Researcher: The target is the bacterial sulfur carrier protein ThiS: MLQILPSALFNNEVVVEIIVNGKKAECGEGKTVCELLSGLCVAPERTVVELRGEILSRELFAETVLCEGDKIEIIRFVGGG

The starting antibody Fv, numbered sequentially along each chain, is: VH: QVQLVQSGAEVKKPGASVKVSCKASGYTLTDDWVHWVRQAPGQGLEWMGEIFFGDGDTNYNEKFKSRVTMTRDTSTSTVYMELSSLRSEDTAVYYCARAYDPTHYDLWGQGTTVTVSS VL: DIQMTQSPSSLSASVGDRVTITCRASQGIRLILAWYQQKPGKAPKLLIYSAKKLETGVPSRFSGSGSGTDFTFTISSLQPEDIATYYCQQIYGSPVTFGQGTKLEIK

Structure prediction before any mutation:
Amino acid sequence: MLQILPSALFNNEVVVEIIVNGKKAECGEGKTVCELLSGLCVAPERTVVELRGEILSRELFAETVLCEGDKIEIIRFVGGG
Amino acid sequence: QVQLVQSGAEVKKPGASVKVSCKASGYTLTDDWVHWVRQAPGQGLEWMGEIFFGDGDTNYNEKFKSRVTMTRDTSTSTVYMELSSLRSEDTAVYYCARAYDPTHYDLWGQGTTVTVSS
Amino acid sequence: DIQMTQSPSSLSASVGDRVTITCRASQGIRLILAWYQQKPGKAPKLLIYSAKKLETGVPSRFSGSGSGTDFTFTISSLQPEDIATYYCQQIYGSPVTFGQGTKLEIK
């Protein structure tokens, strides 16, 4: 298990506040949808994302940056998963 | 130029099995879902199940779960659907369809006619 | 299972007409609905995905709208090559289900 390093404690990362499945969450400024899903251990190929009221195509996950106040719905994949 | 090419038509007796292939041409399947959908003569579309090409994970329609097996061969970029214990009501055109984005099928195979008759 | 009900089951219209087909889901499916065109003897072809997004290469006379349970597919000006059967599809829940189809003819 890695311990938290002193540099991590003094890192003044800029965060934005977003709403994930109706709950407030913080993410680093500039983080993509792909990175958010990775942090949630959710496979993009099994995931449907609704961002700002629109379905986000999977091909756009890696280039779509999350912004302050964004509403994201992470929807289970097709097929009975 | 990108297409899914399916194996040819099959005629089977009740109780037999059929295995239909679906091969990617002009492109290589990797992180794609491949679904199987059938269409009986004059009827609509019926989903049978899906396989994730990356790891071979499958989800089947409960209607077919006891009789269907979906597999893939990474070396040939091919998926297979095998349906056992065939009945006359299994007579249909069987389609494979690709879902890179899980919300829709962006590519369909040409279809494989399977006829089950005595 | 999520049932998809299309209306009408068939229709006949003239070249240039505005054609509307509806699809109702038995429970909410958000925007996760696609529309396919199938010509006789051919595989289905994707026209609209995510309720309203036009697939690449599909003519702009095709459009979709709706969310939740009620969805609409529109051909703004019917062309002779639009003779086909049209299907809606939901992938929101398992099993994946299709509407029963709408057969479109030119009169």

Modeller: All structures and binding outcomes here come from computed models of the complex, not from measurements.

Researcher: The first variant is heavy-chain Asp31 to Trp, in CDR-H1, where the backbone hydrogen-bonds to target Arg58. What happens?

Modeller: Predicted binding is weaker than for the starting design, which remains the reference. The backbone bond survives and contacts appear elsewhere with target Gly79 and Gly80, so the contacts don't explain the loss.

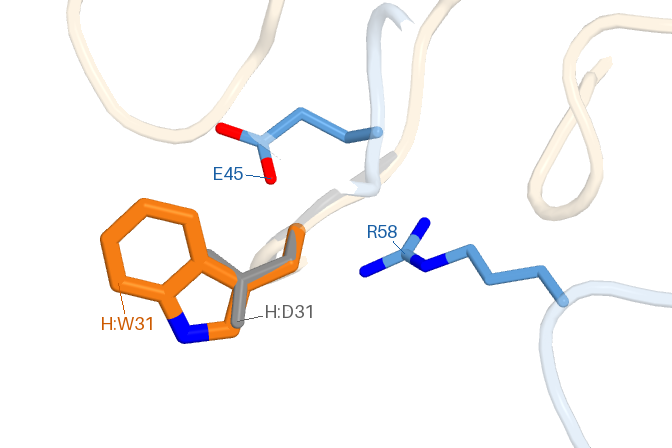
Heavy-chain Asp31 to Trp, with the old side chain gray, the new one orange, and target Glu45 and Arg58 blue. The close-ups each come from a single predicted structure, whose polar contacts are dashed; the description keeps to bonds found in a majority of the models.

Researcher: In CDR-H3, heavy-chain Asp101 rests against target Arg58 and hydrogen-bonds to its backbone. What about Asp101 to Ser?

Modeller: That weakens predicted binding. Serine keeps no steady target contact, probably because it is too short to reach this helix.

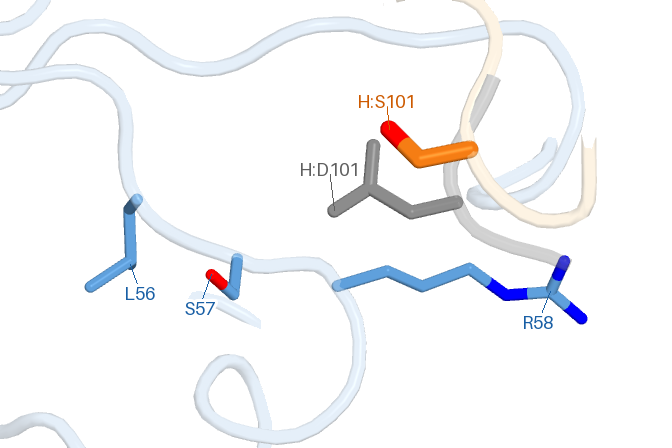
Heavy-chain Asp101 to Ser beside target Leu56, Ser57 and Arg58.

Researcher: Next come light-chain Tyr92 to Asp and Gly93 to Gln, in CDR-L3. The tyrosine grazes target Ile75, and the glycine has no stable contact.

Modeller: The pair is predicted to bind more weakly. Aspartate only brushes target Phe77, glutamine finds no partner, and light-chain Arg30 loses its salt bridge to target Glu50. That loss may be the cost, though neither edit is tested alone.

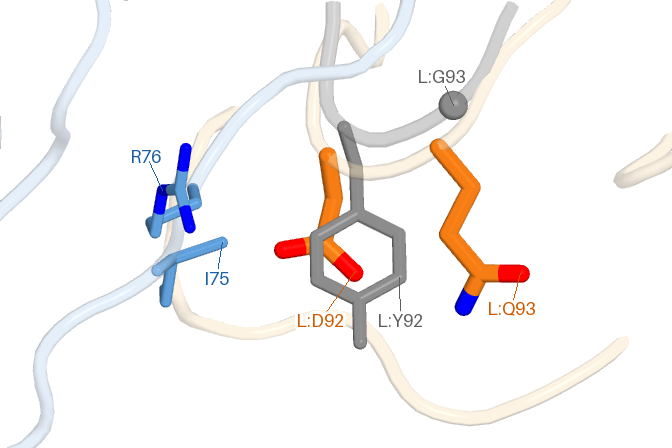
Light-chain Tyr92 to Asp and Gly93 to Gln near target Ile75 and Arg76.

Researcher: And heavy-chain Gly54 to Ser, in CDR-H2, with light-chain Ile91 to Ala, in CDR-L3? Neither original residue steadily touches the target.

Modeller: Predicted binding is about the same, so neither edit is kept. Serine has no steady contact and alanine just skims target Phe77, apparently too little to matter.

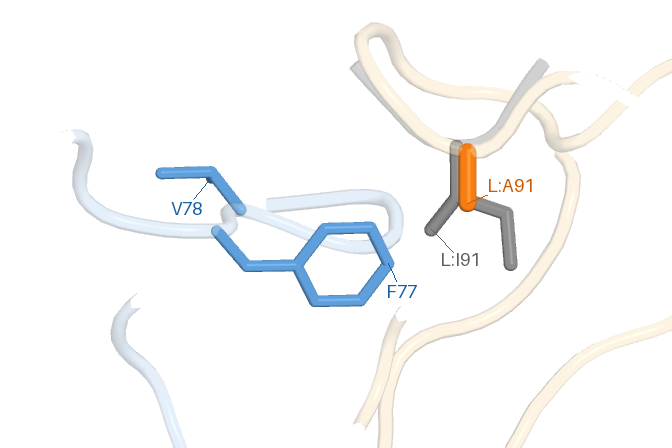
Light-chain Ile91 to Ala near target Phe77 and Val78.

Researcher: Heavy-chain Thr103, in CDR-H3, sits against Val48 on a target strand. What does Thr103 to Ile do?

Modeller: It leaves predicted binding essentially unchanged, and threonine stays. Isoleucine touches both Val48 and Phe77 of the target, so this hydrophobic patch seems to accept it without rewarding it.

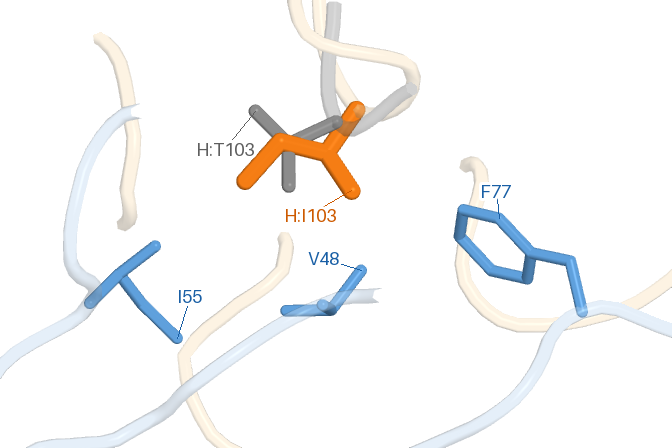
Heavy-chain Thr103 to Ile with target Val48, Ile55 and Phe77.

Researcher: In CDR-L2, light-chain Lys52 forms a salt bridge with target Glu54. How does Lys52 to Ser fare?

Modeller: Predicted binding hardly moves, and the reference stands. Serine loses the contact, suggesting the bridge contributes little, as is common when water competes for charged groups.

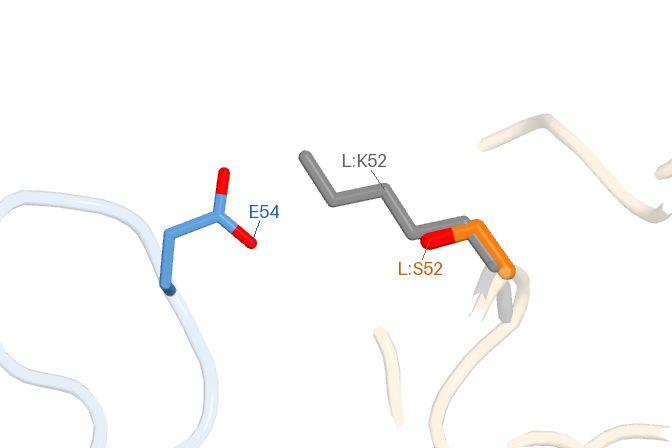
Light-chain Lys52 to Ser near target Glu54.

Researcher: Now heavy-chain Asp57 to Ser, in CDR-H2, comes with light-chain Lys53 to Gly, in CDR-L2. The aspartate salt-bridges target Arg46, and the lysine hydrogen-bonds to the backbone of target Ile55.

Modeller: Predicted binding is weaker. Serine reduces the salt bridge to a hydrogen bond, and glycine loses the backbone contact. Either loss could be responsible.

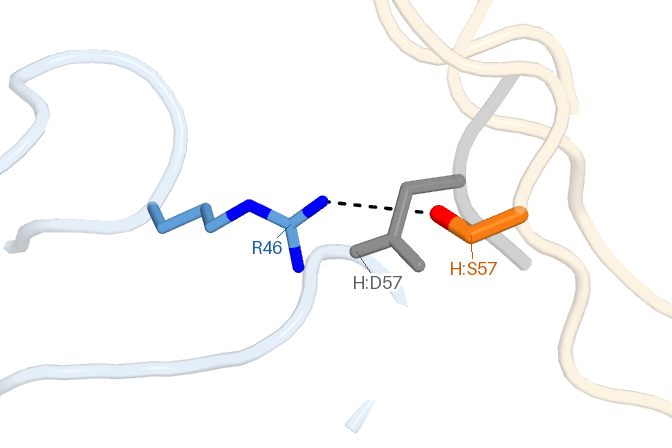
Heavy-chain Asp57 to Ser beside target Arg46.

Researcher: What about heavy-chain Pro102 to His? This CDR-H3 proline lies against target Glu45.

Modeller: Predicted binding is stronger, and this variant becomes the reference. Histidine settles against target Phe77, and contact between their aromatic rings plausibly explains the gain. Elsewhere, light-chain Arg30 reaches target Glu73, while heavy-chain Asp101 loses its packing against target Arg58.

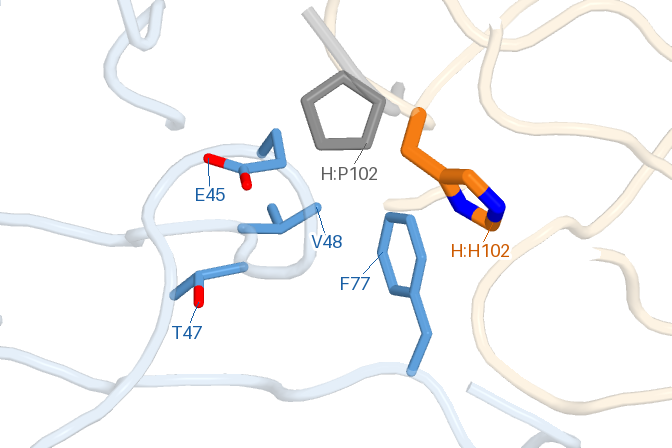
Heavy-chain Pro102 to His with target Glu45, Thr47, Val48 and Phe77.

Researcher: The next variant combines heavy-chain Phe52 to Leu, in CDR-H2, with light-chain Lys52 to His. The phenylalanine contacts target Glu45, and the lysine pairs with target Glu54.

Modeller: Together they strengthen predicted binding, and both enter the reference. Leucine touches target Glu45 and Arg46, while histidine hydrogen-bonds to target Glu54. Heavy-chain Asp57 now meets target Gly79, and heavy-chain Thr58 makes a backbone hydrogen bond with target Gly80, although heavy-chain Tyr100 loses one to target Arg58. CDR-H2 may fit the target's tail better, but the credit cannot be divided.

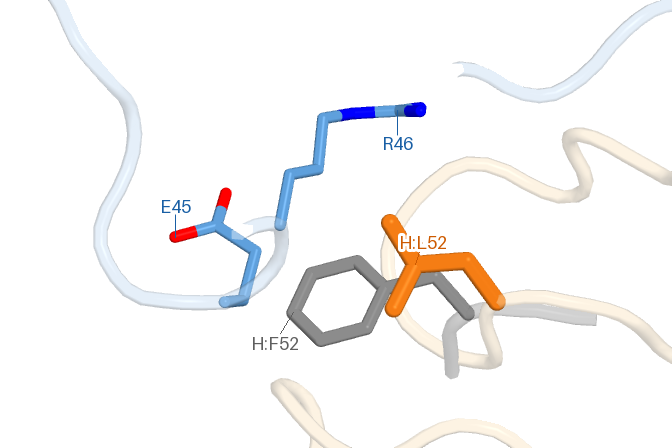
Heavy-chain Phe52 to Leu beside target Glu45 and Arg46.

Researcher: Light-chain Lys53 still bonds to the backbone of target Ile55. What follows from Lys53 to Glu?

Modeller: There is no clear change in predicted binding, so lysine stays. Glutamate gives up that bond and sits near the like charge of target Glu54. New bonds from heavy-chain Asp31 and Tyr100 to target Arg58 may compensate.

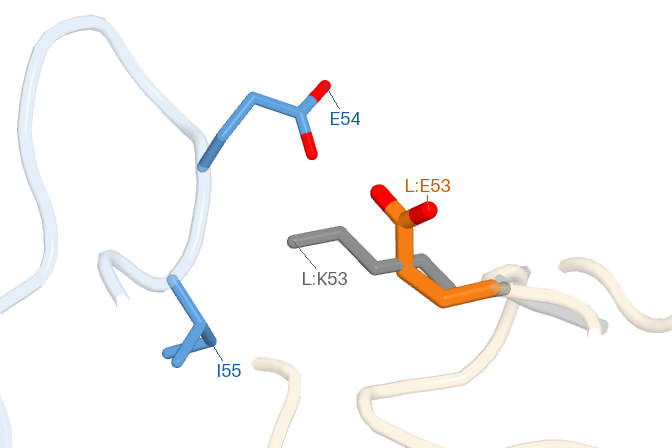
Light-chain Lys53 to Glu near target Glu54 and Ile55.

Researcher: How about heavy-chain Thr58 to Leu with Thr103 to Trp? The first threonine has that backbone bond to target Gly80, and the second touches target Val48.

Modeller: Predicted binding is far weaker. Tryptophan keeps its contact, but the backbone bond disappears and heavy-chain Leu52 leaves target Glu45 and Arg46. Added bulk at either site may unseat CDR-H2.

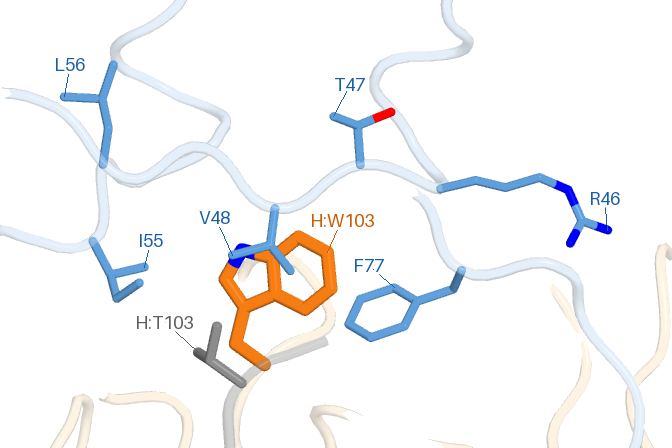
Heavy-chain Thr103 to Trp among target residues including Val48, Ile55 and Phe77.

Researcher: In CDR-H1, heavy-chain Trp33 hydrogen-bonds to the backbone of target Glu45 and lies against target Arg46. What does Trp33 to Lys do?

Modeller: It makes predicted binding much weaker. Lysine only grazes target Phe77, Gly80 and Gly81, and neighbouring CDR-H2 contacts go too. The indole probably supplies both a broad surface and a well-placed hydrogen-bond donor, whereas a positive charge would suit target Arg46 poorly.

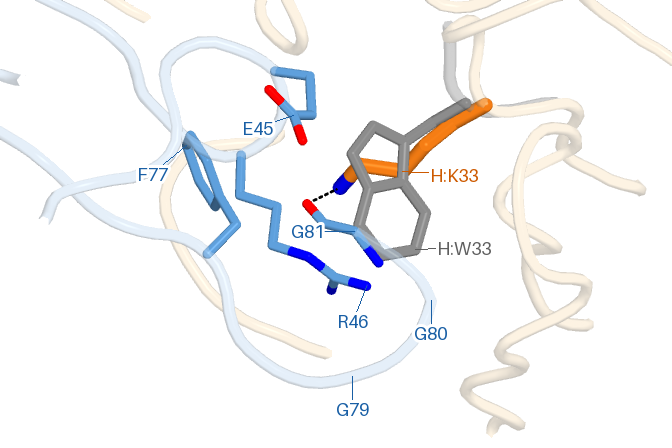
Heavy-chain Trp33 to Lys with target Glu45, Arg46, Phe77 and Gly79 through Gly81.

Researcher: Next are heavy-chain Asp57 to Leu and His102 to Phe. The aspartate bridges to target Arg46 and touches target Gly79, while the histidine meets target Phe77.

Modeller: This variant is predicted to bind far more weakly. Phenylalanine contacts target Val48 and Phe77, but leucine scarcely reaches the aspartate's partners, and hydrogen bonds to target Gly80 and Ser57 vanish. The missing salt bridge is a likely contributor, since the variant containing Asp57 to Ser also suffers, but neither variant isolates it.

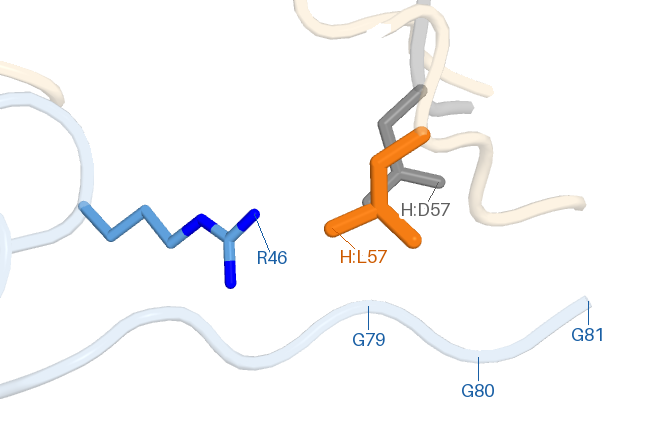
Heavy-chain Asp57 to Leu near target Arg46, Gly79, Gly80 and Gly81.

Researcher: Heavy-chain Gly54 to Ser returns, now with light-chain Ser50 to Asn, in CDR-L2. The glycine has no steady contact, and light-chain Ser50 touches target Ile55.

Modeller: Predicted binding comes out stronger, and both edits join the reference. Asparagine stays against target Ile55, and the new serine has no steady partner. Heavy-chain Trp33 gains contact with target Phe77, while heavy-chain Leu52 leaves target Arg46 and light-chain Lys53 loses its hydrogen bond. These mixed changes don't clearly explain the gain.

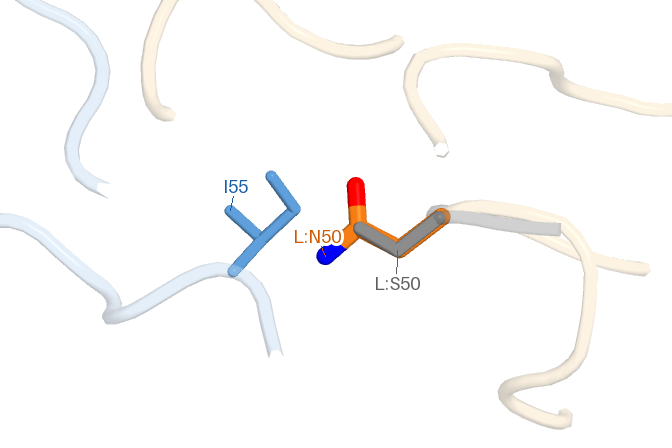
Light-chain Ser50 to Asn beside target Ile55.

Researcher: And heavy-chain Thr58 to Ser with light-chain Asn50 to Leu? The threonine now only brushes target Gly79 through Gly81, and the asparagine rests on target Ile55.

Modeller: Much weaker binding is predicted. Serine makes a backbone bond to target Gly80 and leucine still touches target Ile55, but light-chain Leu31 and His52 lose their contacts with target Ile55 and Glu54, respectively. The new leucine may disturb its neighbours, though the serine could also contribute.

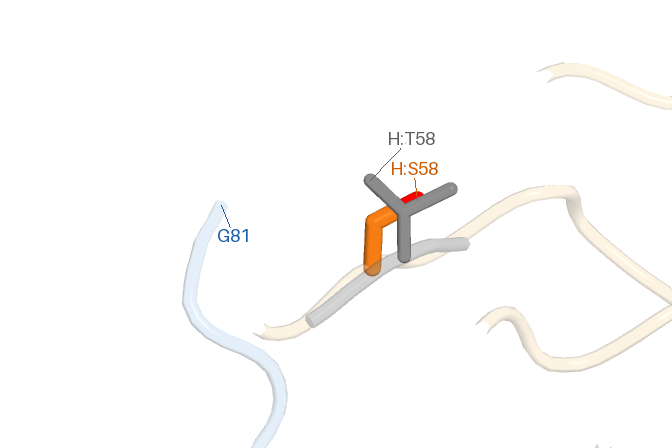
Heavy-chain Thr58 to Ser near target Gly81.

Researcher: What of heavy-chain Asp55 to Ser, in CDR-H2, with light-chain Arg30 to Thr, in CDR-L1? The aspartate salt-bridges target Arg46. The arginine salt-bridges target Glu50 and lies against target Glu73 and Ile75.

Modeller: Predicted binding weakens. Both replacements make only glancing contact, and heavy-chain Trp33 loses its packing against target Arg46 and Phe77. Short, neutral side chains probably cannot stand in for one or both charge pairs.

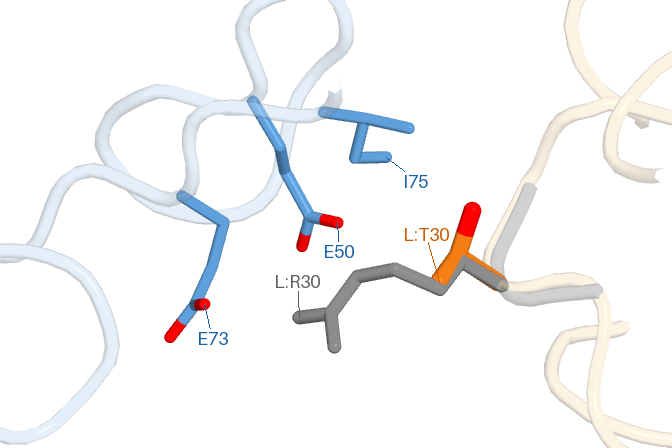
Light-chain Arg30 to Thr with target Glu50, Glu73 and Ile75.

Researcher: Heavy-chain Asn59, in CDR-H2, contacts target Gly79. What happens with Asn59 to Ile?

Modeller: Predicted binding stays about level, and asparagine is retained. Isoleucine additionally reaches target Val78, but heavy-chain Trp33 loses target Phe77, perhaps an even trade.

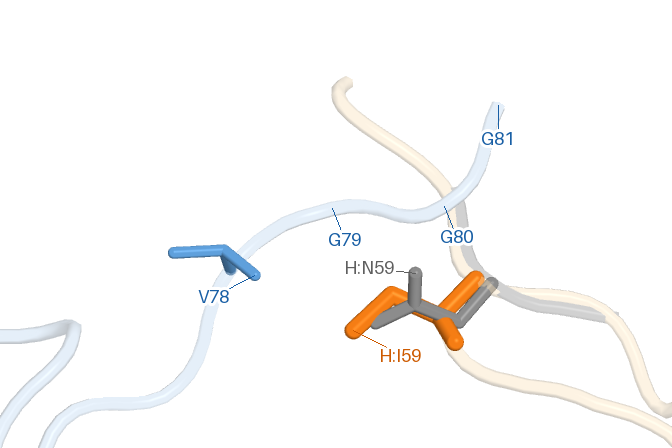
Heavy-chain Asn59 to Ile beside target Val78 through Gly81.

Researcher: Which design is best overall?

Modeller: It carries heavy-chain Phe52 to Leu, Gly54 to Ser and Pro102 to His, with light-chain Ser50 to Asn and Lys52 to His. Its predicted binding is far stronger than the starting design's, and its interface is modelled with confidence.

The sequence is: VH: QVQLVQSGAEVKKPGASVKVSCKASGYTLTDDWVHWVRQAPGQGLEWMGEILFSDGDTNYNEKFKSRVTMTRDTSTSTVYMELSSLRSEDTAVYYCARAYDHTHYDLWGQGTTVTVSS VL: DIQMTQSPSSLSASVGDRVTITCRASQGIRLILAWYQQKPGKAPKLLIYNAHKLETGVPSRFSGSGSGTDFTFTISSLQPEDIATYYCQQIYGSPVTFGQGTKLEIK

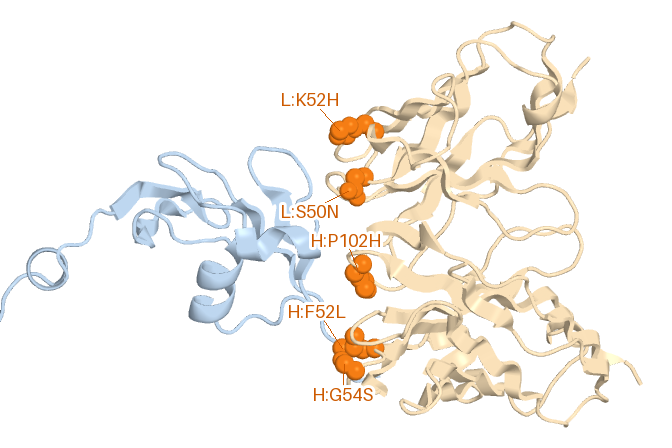
The final complex, with the target pale blue, the binder pale orange and side chains that differ from the start as orange spheres.

Researcher: So what does this target want from a binder?

Modeller: Around target Glu45 and Arg46, the predictions favor heavy-chain Trp33 for its ring and hydrogen bond, alongside the acidic heavy-chain Asp55 and Asp57. They also favor heavy-chain Asp101 bonding to target Ser57 and Arg58, the ring of heavy-chain His102 against target Phe77, and a modestly sized threonine or isoleucine at heavy-chain 103 against target Val48.

On the light chain, they favor positive Arg30 opposite target Glu50 and polar Asn50 beside target Ile55, while positive charge at light-chain 52 or 53 appears dispensable. Support for those two favored residues, and for heavy-chain Leu52, Asp55 and Asp57, comes only from paired edits.

The predictions argue against lysine at heavy-chain 33, shortening heavy-chain Asp101, and removing the salt bridges to target Arg46 and Glu50. They also discourage simply adding hydrophobic bulk, which here tends to leave modelled binding unchanged or weaker, even beside hydrophobic target residues.